Scientist: The target is a YhcH/YjgK/YiaL family protein from Lactobacillaceae: MEYRTEDINNFQFEIHEKRLDLHYIVSGEEQIDVSPDTAFVPVTEYNSDRDIQYVKEPSHYNKVILHAGDFVLIGMHEPHRTNGMVDGKSADVRKIVLKLGKE

The starting minibinder is: VFTEEDYRELRDLIKEAFRQIGNGTIRLRVVMSNYTRYIPDFLALLRKIFRELFEAEISATRDGDLLDITVTAFPR

Predicted complex (target, then binder):
């Protein structure tokens, strides 16, 4: 998948319930914010067709900076948001996302 | 728990990642939460894949909520 990075504050936090996400950066760079707080506050109803639910910004999260060749693994029920530009620079990113696990 | 399909997809991705980089180190970050029971199973899966594909060393360093996993591949 390919997109242009933006100010990460433009994006909502989300969770998944069915699978884990493994993000791998093929080219470019991206900030992904991930929270260990699985007691999230829902904003939308869970969408089972897309395996997604939007949630309120958690009080604590980690800024994960990924460059080409880097991975991040995101567990079920872990709030995260993607598409963050790095060092205030909007740029193209190409990445692969694997959906792993069954629980 | 990870399936045979999960294994194949991850193996193929790792092969492509190292083909693009050549020899080197991949870095994987995992956020530690109250529901991180998948991490030991995931590490076992990584070890299985790297034993099949490369001579590799896997190390993990924890920094607060992050587990920083480094895999270094060696030529055979």
């Amino acid at each position: 998948m390919e997109y242009r990075t933006e100010d990460i504050n433009n994006f909502q936090f989300e969770i998944h319930e069915k699978r884990l996400d493994l993000h791998y950066i093929v080219s470019g760079e991206e900030q992904i914010d991930v929270s260990p707080d699985t007691a999230f506050v829902p904003v939308t109803e869970y969408n089972s067709d897309r395996d997604i639910q939007y949630v309120k910004e958690p009080s604590h999260y980690n800024k994960v900076i990924l460059h080409a060749g880097d991975f991040v693994l995101i567990g079920m029920h872990e709030p995260h948001r993607t598409n963050g530009m790095v060092d205030g620079k909007s740029a193209d990113v190409r990445k692969i996302v694997l959906k792993l696990g069954k629980e | 728990v990870f399936t045979e399909e999960d294994y194949r997809e991850l193996r193929d991705l790792i092969k492509e990642a190292f083909r693009q980089i050549g020899n080197g180190t991949i870095r994987l970050r995992v956020v530690m939460s109250n529901y991180t029971r998948y991490i030991p199973d995931f590490l076992a899966l990584l070890r299985k894949i790297f034993r099949e594909l490369f001579e590799a060393e896997i190390s993990a360093t924890r920094d607060g909520d992050l587990l920083d996993i480094t895999v270094t591949a060696f030529p055979r």

Nothing here is measured; structures and binding effects alike are a model's predictions.

Binder F2 rests on target L100 and G101, while R29 touches target V64, I65, F71 and L73 and salt-bridges D70. Is binding better after F2M/R29E, or not?

Colleague: Not. It's predicted to be far worse, with no reliable placement on the target. Glutamate may repel D70, though neither substitution is tested alone.

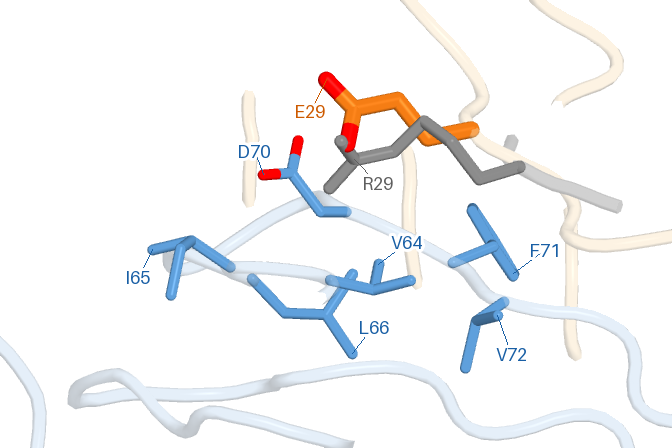
R29E overlaid on the earlier pose near target V64, D70 and F71, with the old side chain gray, the new orange and target residues blue. Throughout, dashed lines are the polar contacts of just the one model drawn; a bond that most other predictions lack is treated as absent in the text.

Scientist: Binder L10 grazes target L22 and L98, and Y35 meets target T38. Give me a call on L10K/Y35F: keep, cut, or indifferent?

Colleague: Cut; predicted binding worsens greatly, and no dependable complex emerges. Lysine's charge probably sits badly beside two leucines.

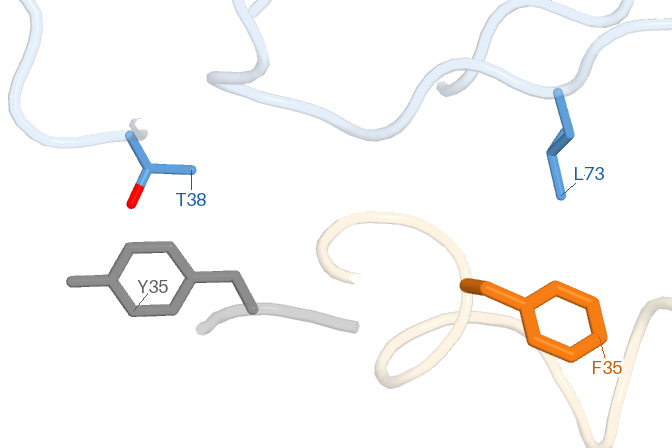
Y35F overlaid on the earlier pose, with target T38 and L73.

Scientist: Binder E9 leans on target L98, and R27 pairs backbones with target F71. Does E9R/R27L strengthen binding?

Colleague: No, modelled binding gets weaker. R9 only brushes target L98 and K99, and L27 loses the backbone hydrogen bond, which may loosen the strand pairing.

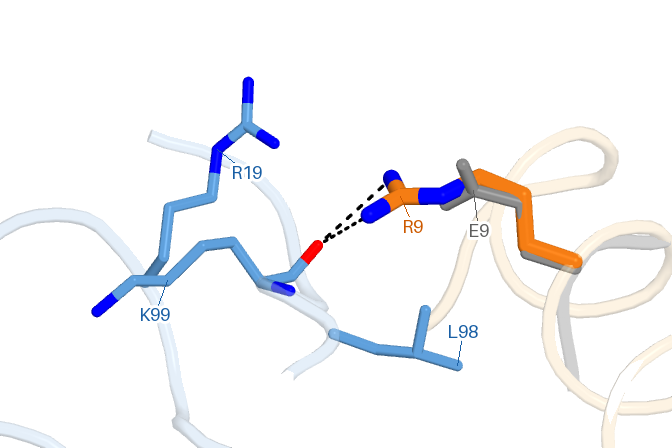
E9R with target R19, L98 and K99.

Scientist: Binder L13 nestles among target Y24, F71, I96 and L98, and F42 meets target L73. Will L13R/F42V let the binder engage more strongly?

Colleague: No, far less strongly in the prediction, which finds no convincing arrangement. Burying a charge in that hydrophobic patch is a likely cause.

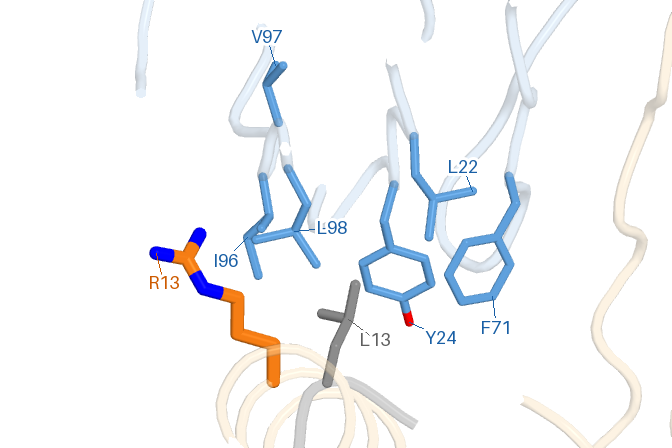
L13R with target Y24, F71, I96 and L98.

Scientist: Binder F2 lies against target L100 and G101, and binder L66 against target N62 and V64. Say we engineer in F2V/L66D. Gain, loss, or no real change?

Colleague: A large predicted loss, leaving the binder's position uncertain. Both substitutions remove hydrophobic surface, so either could be responsible.

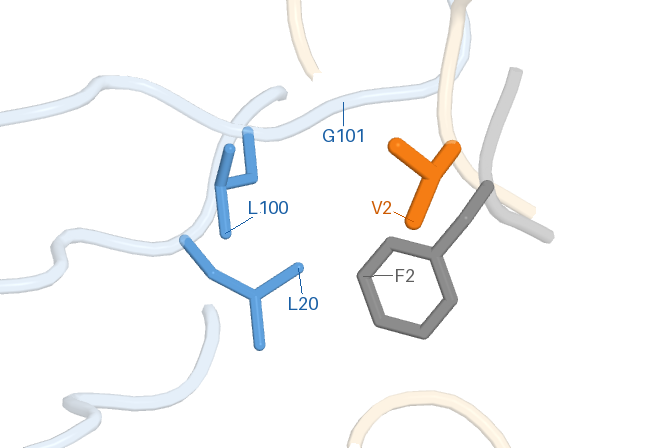
F2V with target L20, L100 and G101.

Scientist: On the binder's first strand, R27 and R29 pair with the target backbone, and V31 touches target V34 and P36. Just beyond, S33 meets target P36 and hydrogen-bonds to E78. Is binding better after R27T/R29W/V31N/S33H, or not?

Colleague: Not better; essentially unchanged in the model. T27 and W29 keep backbone bonds to target F71 and L73 respectively, N31 touches P36, and H33 has no stable partner. Backbone pairing may explain this tolerance of different side chains.

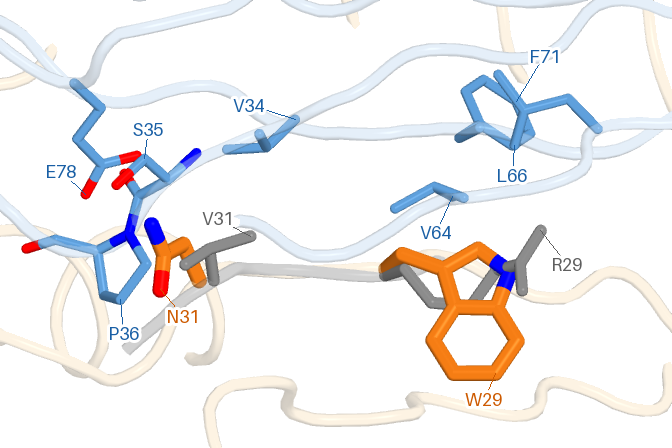
R29W/V31N with target V34, P36, V64 and F71.

Scientist: What's your call on S33Q/F42A, changing that serine and the binder's second-helix contact with target L73?

Colleague: Indifferent; predicted binding is flat, so the starting design remains the incumbent. Q33 hydrogen-bonds to target E78 and the S35 backbone, while A42 scarcely reaches L73. The effects may cancel.

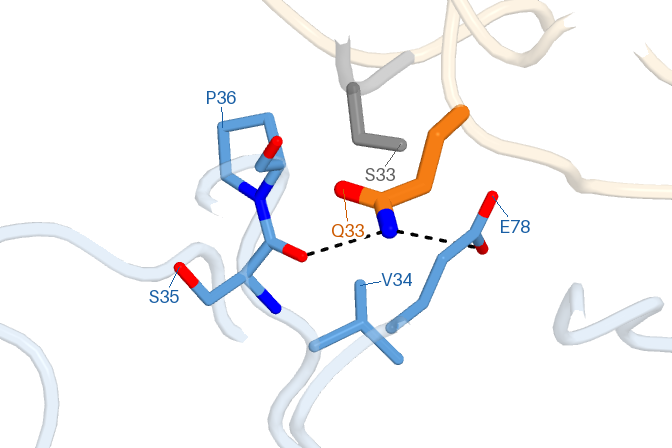
S33Q with target S35, P36 and E78, the old binder overlaid on the new pose.

Scientist: Binder L28 sits against target F71, and S33 still bonds to target E78. Does L28I/S33G strengthen binding?

Colleague: Yes, it strengthens predicted binding and becomes the incumbent. I28 stays on F71, G33 gives up the E78 bond, and the salt bridge to target D70 passes from binder R29 to R27. Isoleucine's preference for strands or glycine's flexibility may help the strand settle.

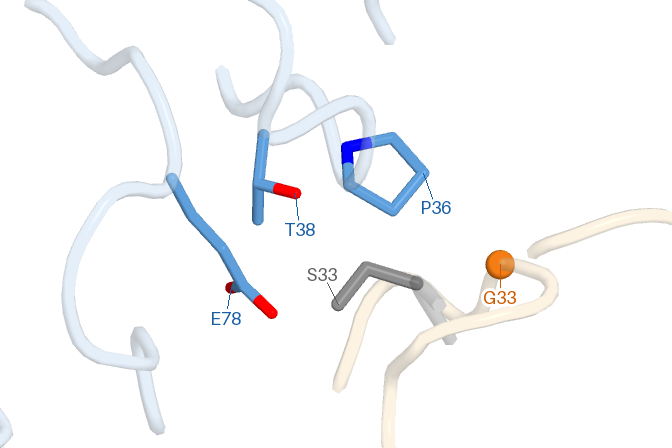
S33G with target P36, T38 and E78.

Scientist: Binder V1 skims target G101 and K102. R29 now contacts target V64 and L66, besides bonding to the backbone. Will V1L/R29F let the binder engage more strongly?

Colleague: Yes, more strongly as modelled, and both carry forward. L1 forms a backbone bond with K102. F29 preserves the strand pairing and covers target V64, L66, D70 and V72. A ring plausibly suits that mostly nonpolar surface, though either substitution could contribute.

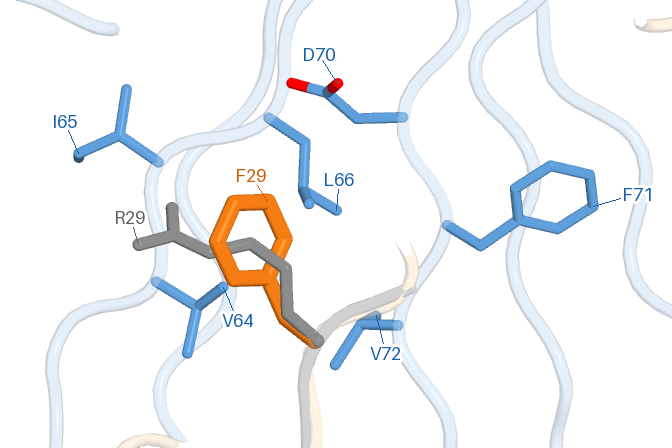
R29F with target V64, L66, D70 and V72.

Scientist: Binder I26 rests on target F71. Lighter contacts join E9 to target L98 and K99, G33 to target P36, and T36 to target P36 and E78. Gain, loss, or no real change from E9K/I26A/G33L/T36S?

Colleague: A predicted loss. L33 reaches P36, but A26 and S36 disengage. K9 bonds to the K99 backbone while approaching the positive target R19. Repulsion or reduced coverage of F71 could be the cost.

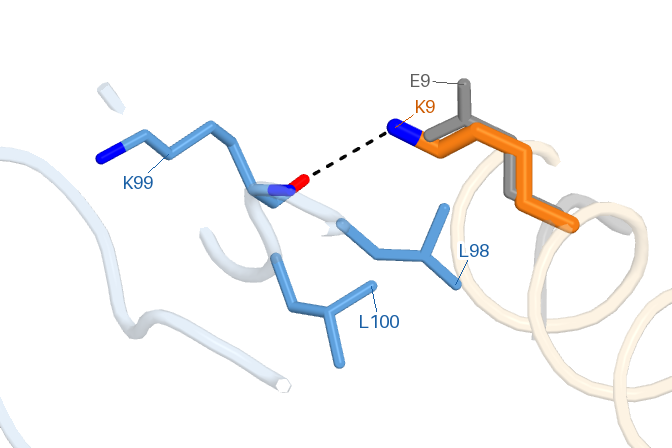
E9K with target L98, K99 and L100.

Scientist: With binder I26 on target F71 and F42 on target L73, is binding better after I26R/F42Y, or not?

Colleague: Not. It's computed to be much worse. Y42 retains L73, but R26 shifts to target G69, and binder A17 also loses F71. Uncovering that ring may hurt, as may bringing a hydroxyl into hydrophobic surroundings.

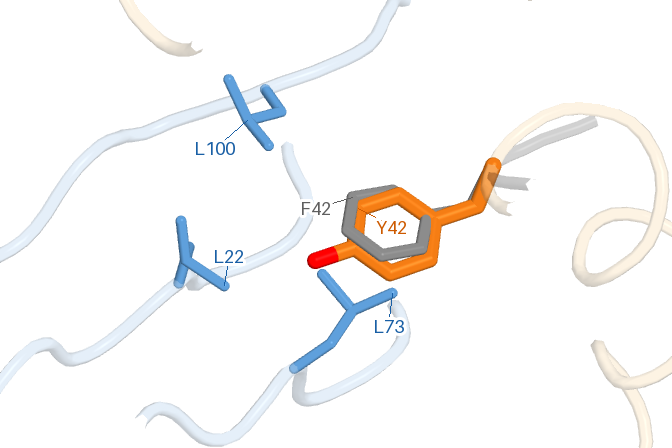
F42Y with target L22, L73 and L100.

Scientist: Binder F2 covers target L100 and G101, and F29 the patch around target V64. Keep, cut, or indifferent on F2A/F29Y?

Colleague: Cut; expected binding worsens. Y29 retains all of phenylalanine's contacts, whereas A2 loses L100. That points toward the alanine without clearing the tyrosine.

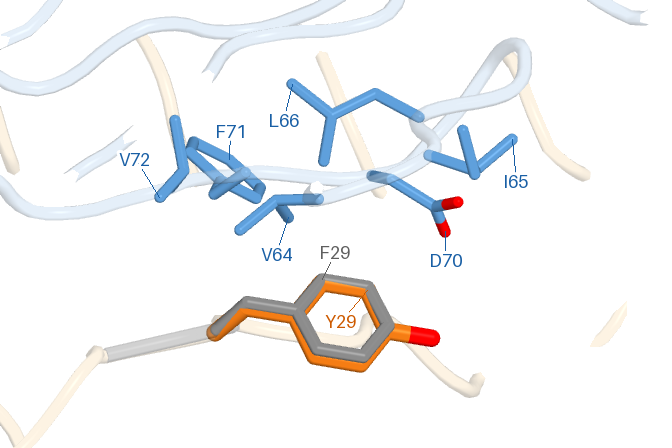
F29Y with target V64, L66, D70 and V72.

Scientist: Binder E9 brushes target L98 and K99, and binder L66 now only grazes target N62 and V64. Does E9R/L66E strengthen binding?

Colleague: No, predicted binding gets weaker. R9 settles on L98, E66 loses V64, and binder D6 loses its salt bridge to target R19. Both designs with an acid at binder position 66 suffer, suggesting that site prefers a nonpolar residue.

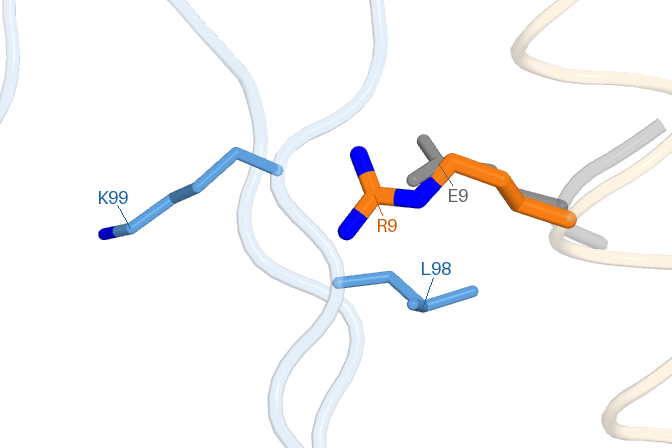
E9R with target L98 and K99.

Scientist: Binder M32 just reaches target P36, while binder E5, R47 and F74 have no lasting contacts. Will E5R/M32V/R47K/F74R make it engage more strongly?

Colleague: No, about as strongly, by prediction. V32 still skims P36, and the others remain unengaged. Binder D6 again loses its salt bridge, so that interaction seems dispensable.

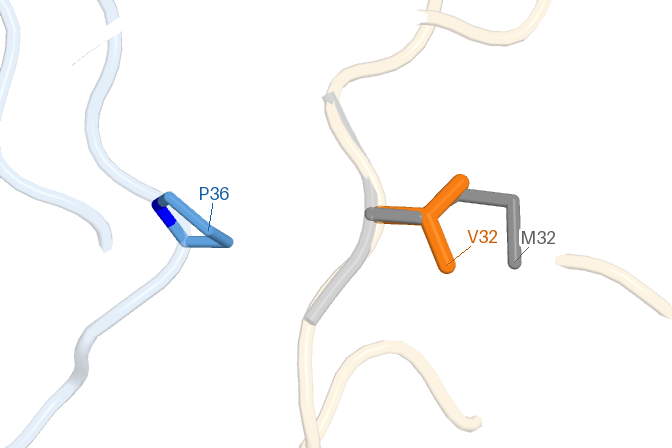
M32V with target P36.

Scientist: Binder I28 contacts target F71, and G33 lightly meets target P36. Say we introduce I28M/G33W. Gain, loss, or no real change?

Colleague: A loss, the model says. M28 keeps F71 and W33 lies against target P36 and E78, but binder F29 loses target D70 and V72. Added bulk or lost branching may shift the strand.

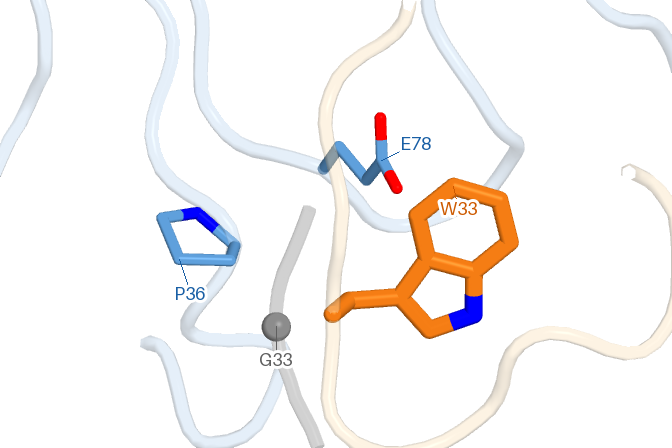
G33W with target P36 and E78.

Scientist: Binder V30 rests on target L73. Only faint contacts link E9 to target L98 and K99, I21 to target Y24 and G69, and D65 to target N62. Is binding better after E9R/I21S/V30I/D65N, or not?

Colleague: Better, yes, as predicted, making this the incumbent. N65 hydrogen-bonds to N62, I30 keeps L73, R9 stays peripheral and S21 disengages. The new bond or the larger side chain at 30 may help. E9R also appears in two weaker designs, so it earns no separate credit.

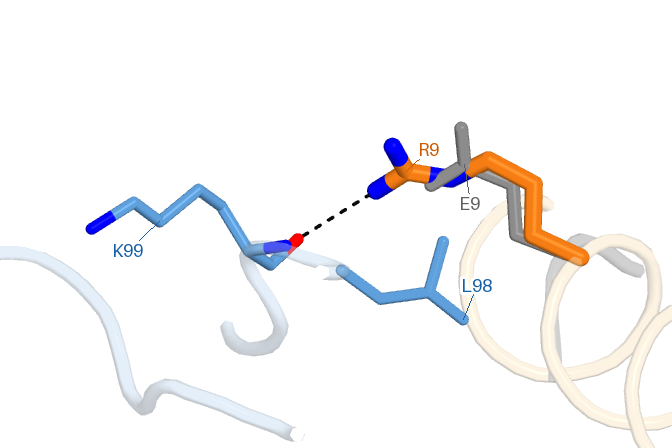
E9R beside target L98 and K99.

Scientist: Neither binder D12 nor N34 holds a target contact. Your call on D12A/N34P?

Colleague: Indifferent; computed binding is flat, and the incumbent stays. Presumably that's because neither replacement engages the target either.

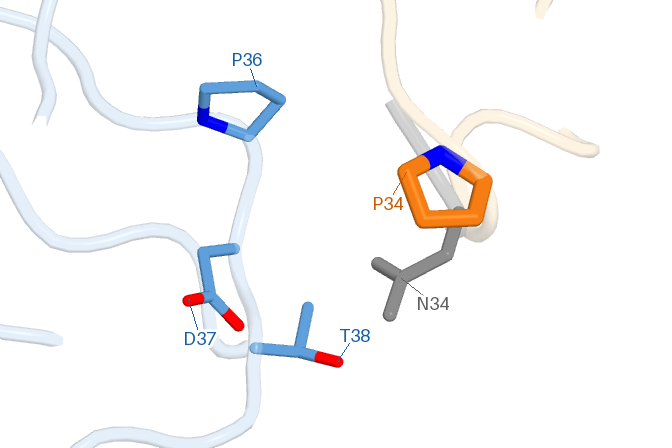
N34P with target P36, D37 and T38.

Scientist: Binder L10 brushes target L22 and L98, and F29 spans target V64, L66, D70 and V72. Does L10V/F29M strengthen binding?

Colleague: No, predicted binding stays about the same. V10 fits against target L22 and L100, while M29 keeps the strand pairing but loses V72. This may be an even trade of hydrophobic contacts.

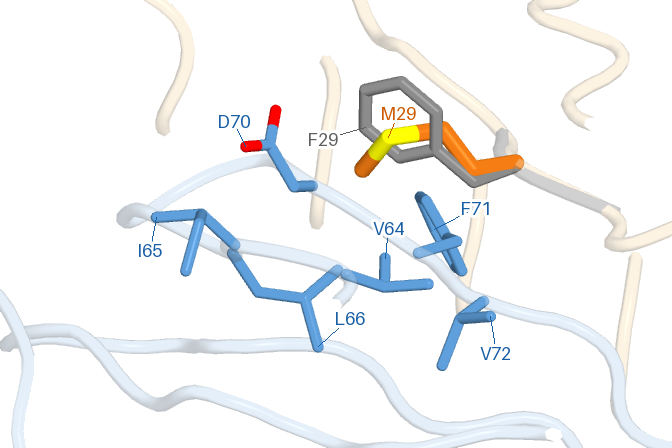
F29M with target V64, L66, D70 and V72.

Scientist: Which design comes out best overall?

Colleague: The incumbent combining L28I/S33G, V1L/R29F and E9R/I21S/V30I/D65N, which is predicted to bind far better than the start: LFTEEDYRRLRDLIKEAFRQSGNGTIRIFIVMGNYTRYIPDFLALLRKIFRELFEAEISATRDGNLLDITVTAFPR

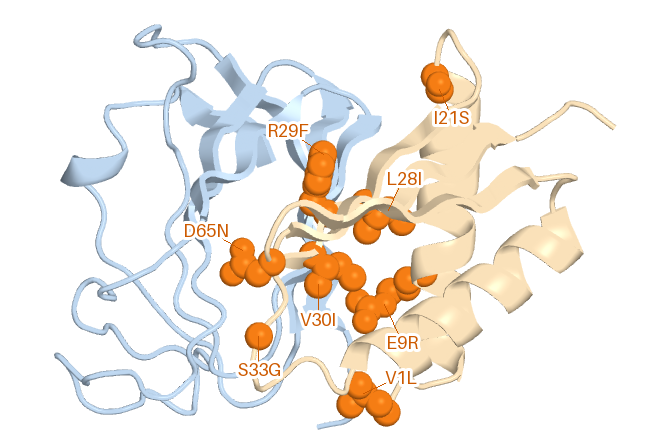
The final complex, with the target pale blue, the binder pale orange and side chains that differ from the start as orange spheres.

Scientist: So what does this target want from a binder?

Colleague: The predictions favor a strand whose positions 27 and 29 pair with the backbone of target F71 and L73, surrounded by hydrophobic side chains. Binder L13, A17, I26 and I28 cover target F71, while binder I30, Y38 and F42 cover target L73. At binder position 29, phenylalanine or methionine suits the patch around target V64.

At the edges, they favor a large nonpolar residue at binder position 2 against target L100, a backbone bond from position 1 to target K102, glycine at 33, and asparagine at 65 bonding to target N62.

They argue against positive charge at binder positions 10, 13 and 26, acids at 29 and 66, shrinking 2 or 26, and replacing G33 with a bulky hydrophobic residue. Since every substitution comes with others, each of these preferences remains an inference.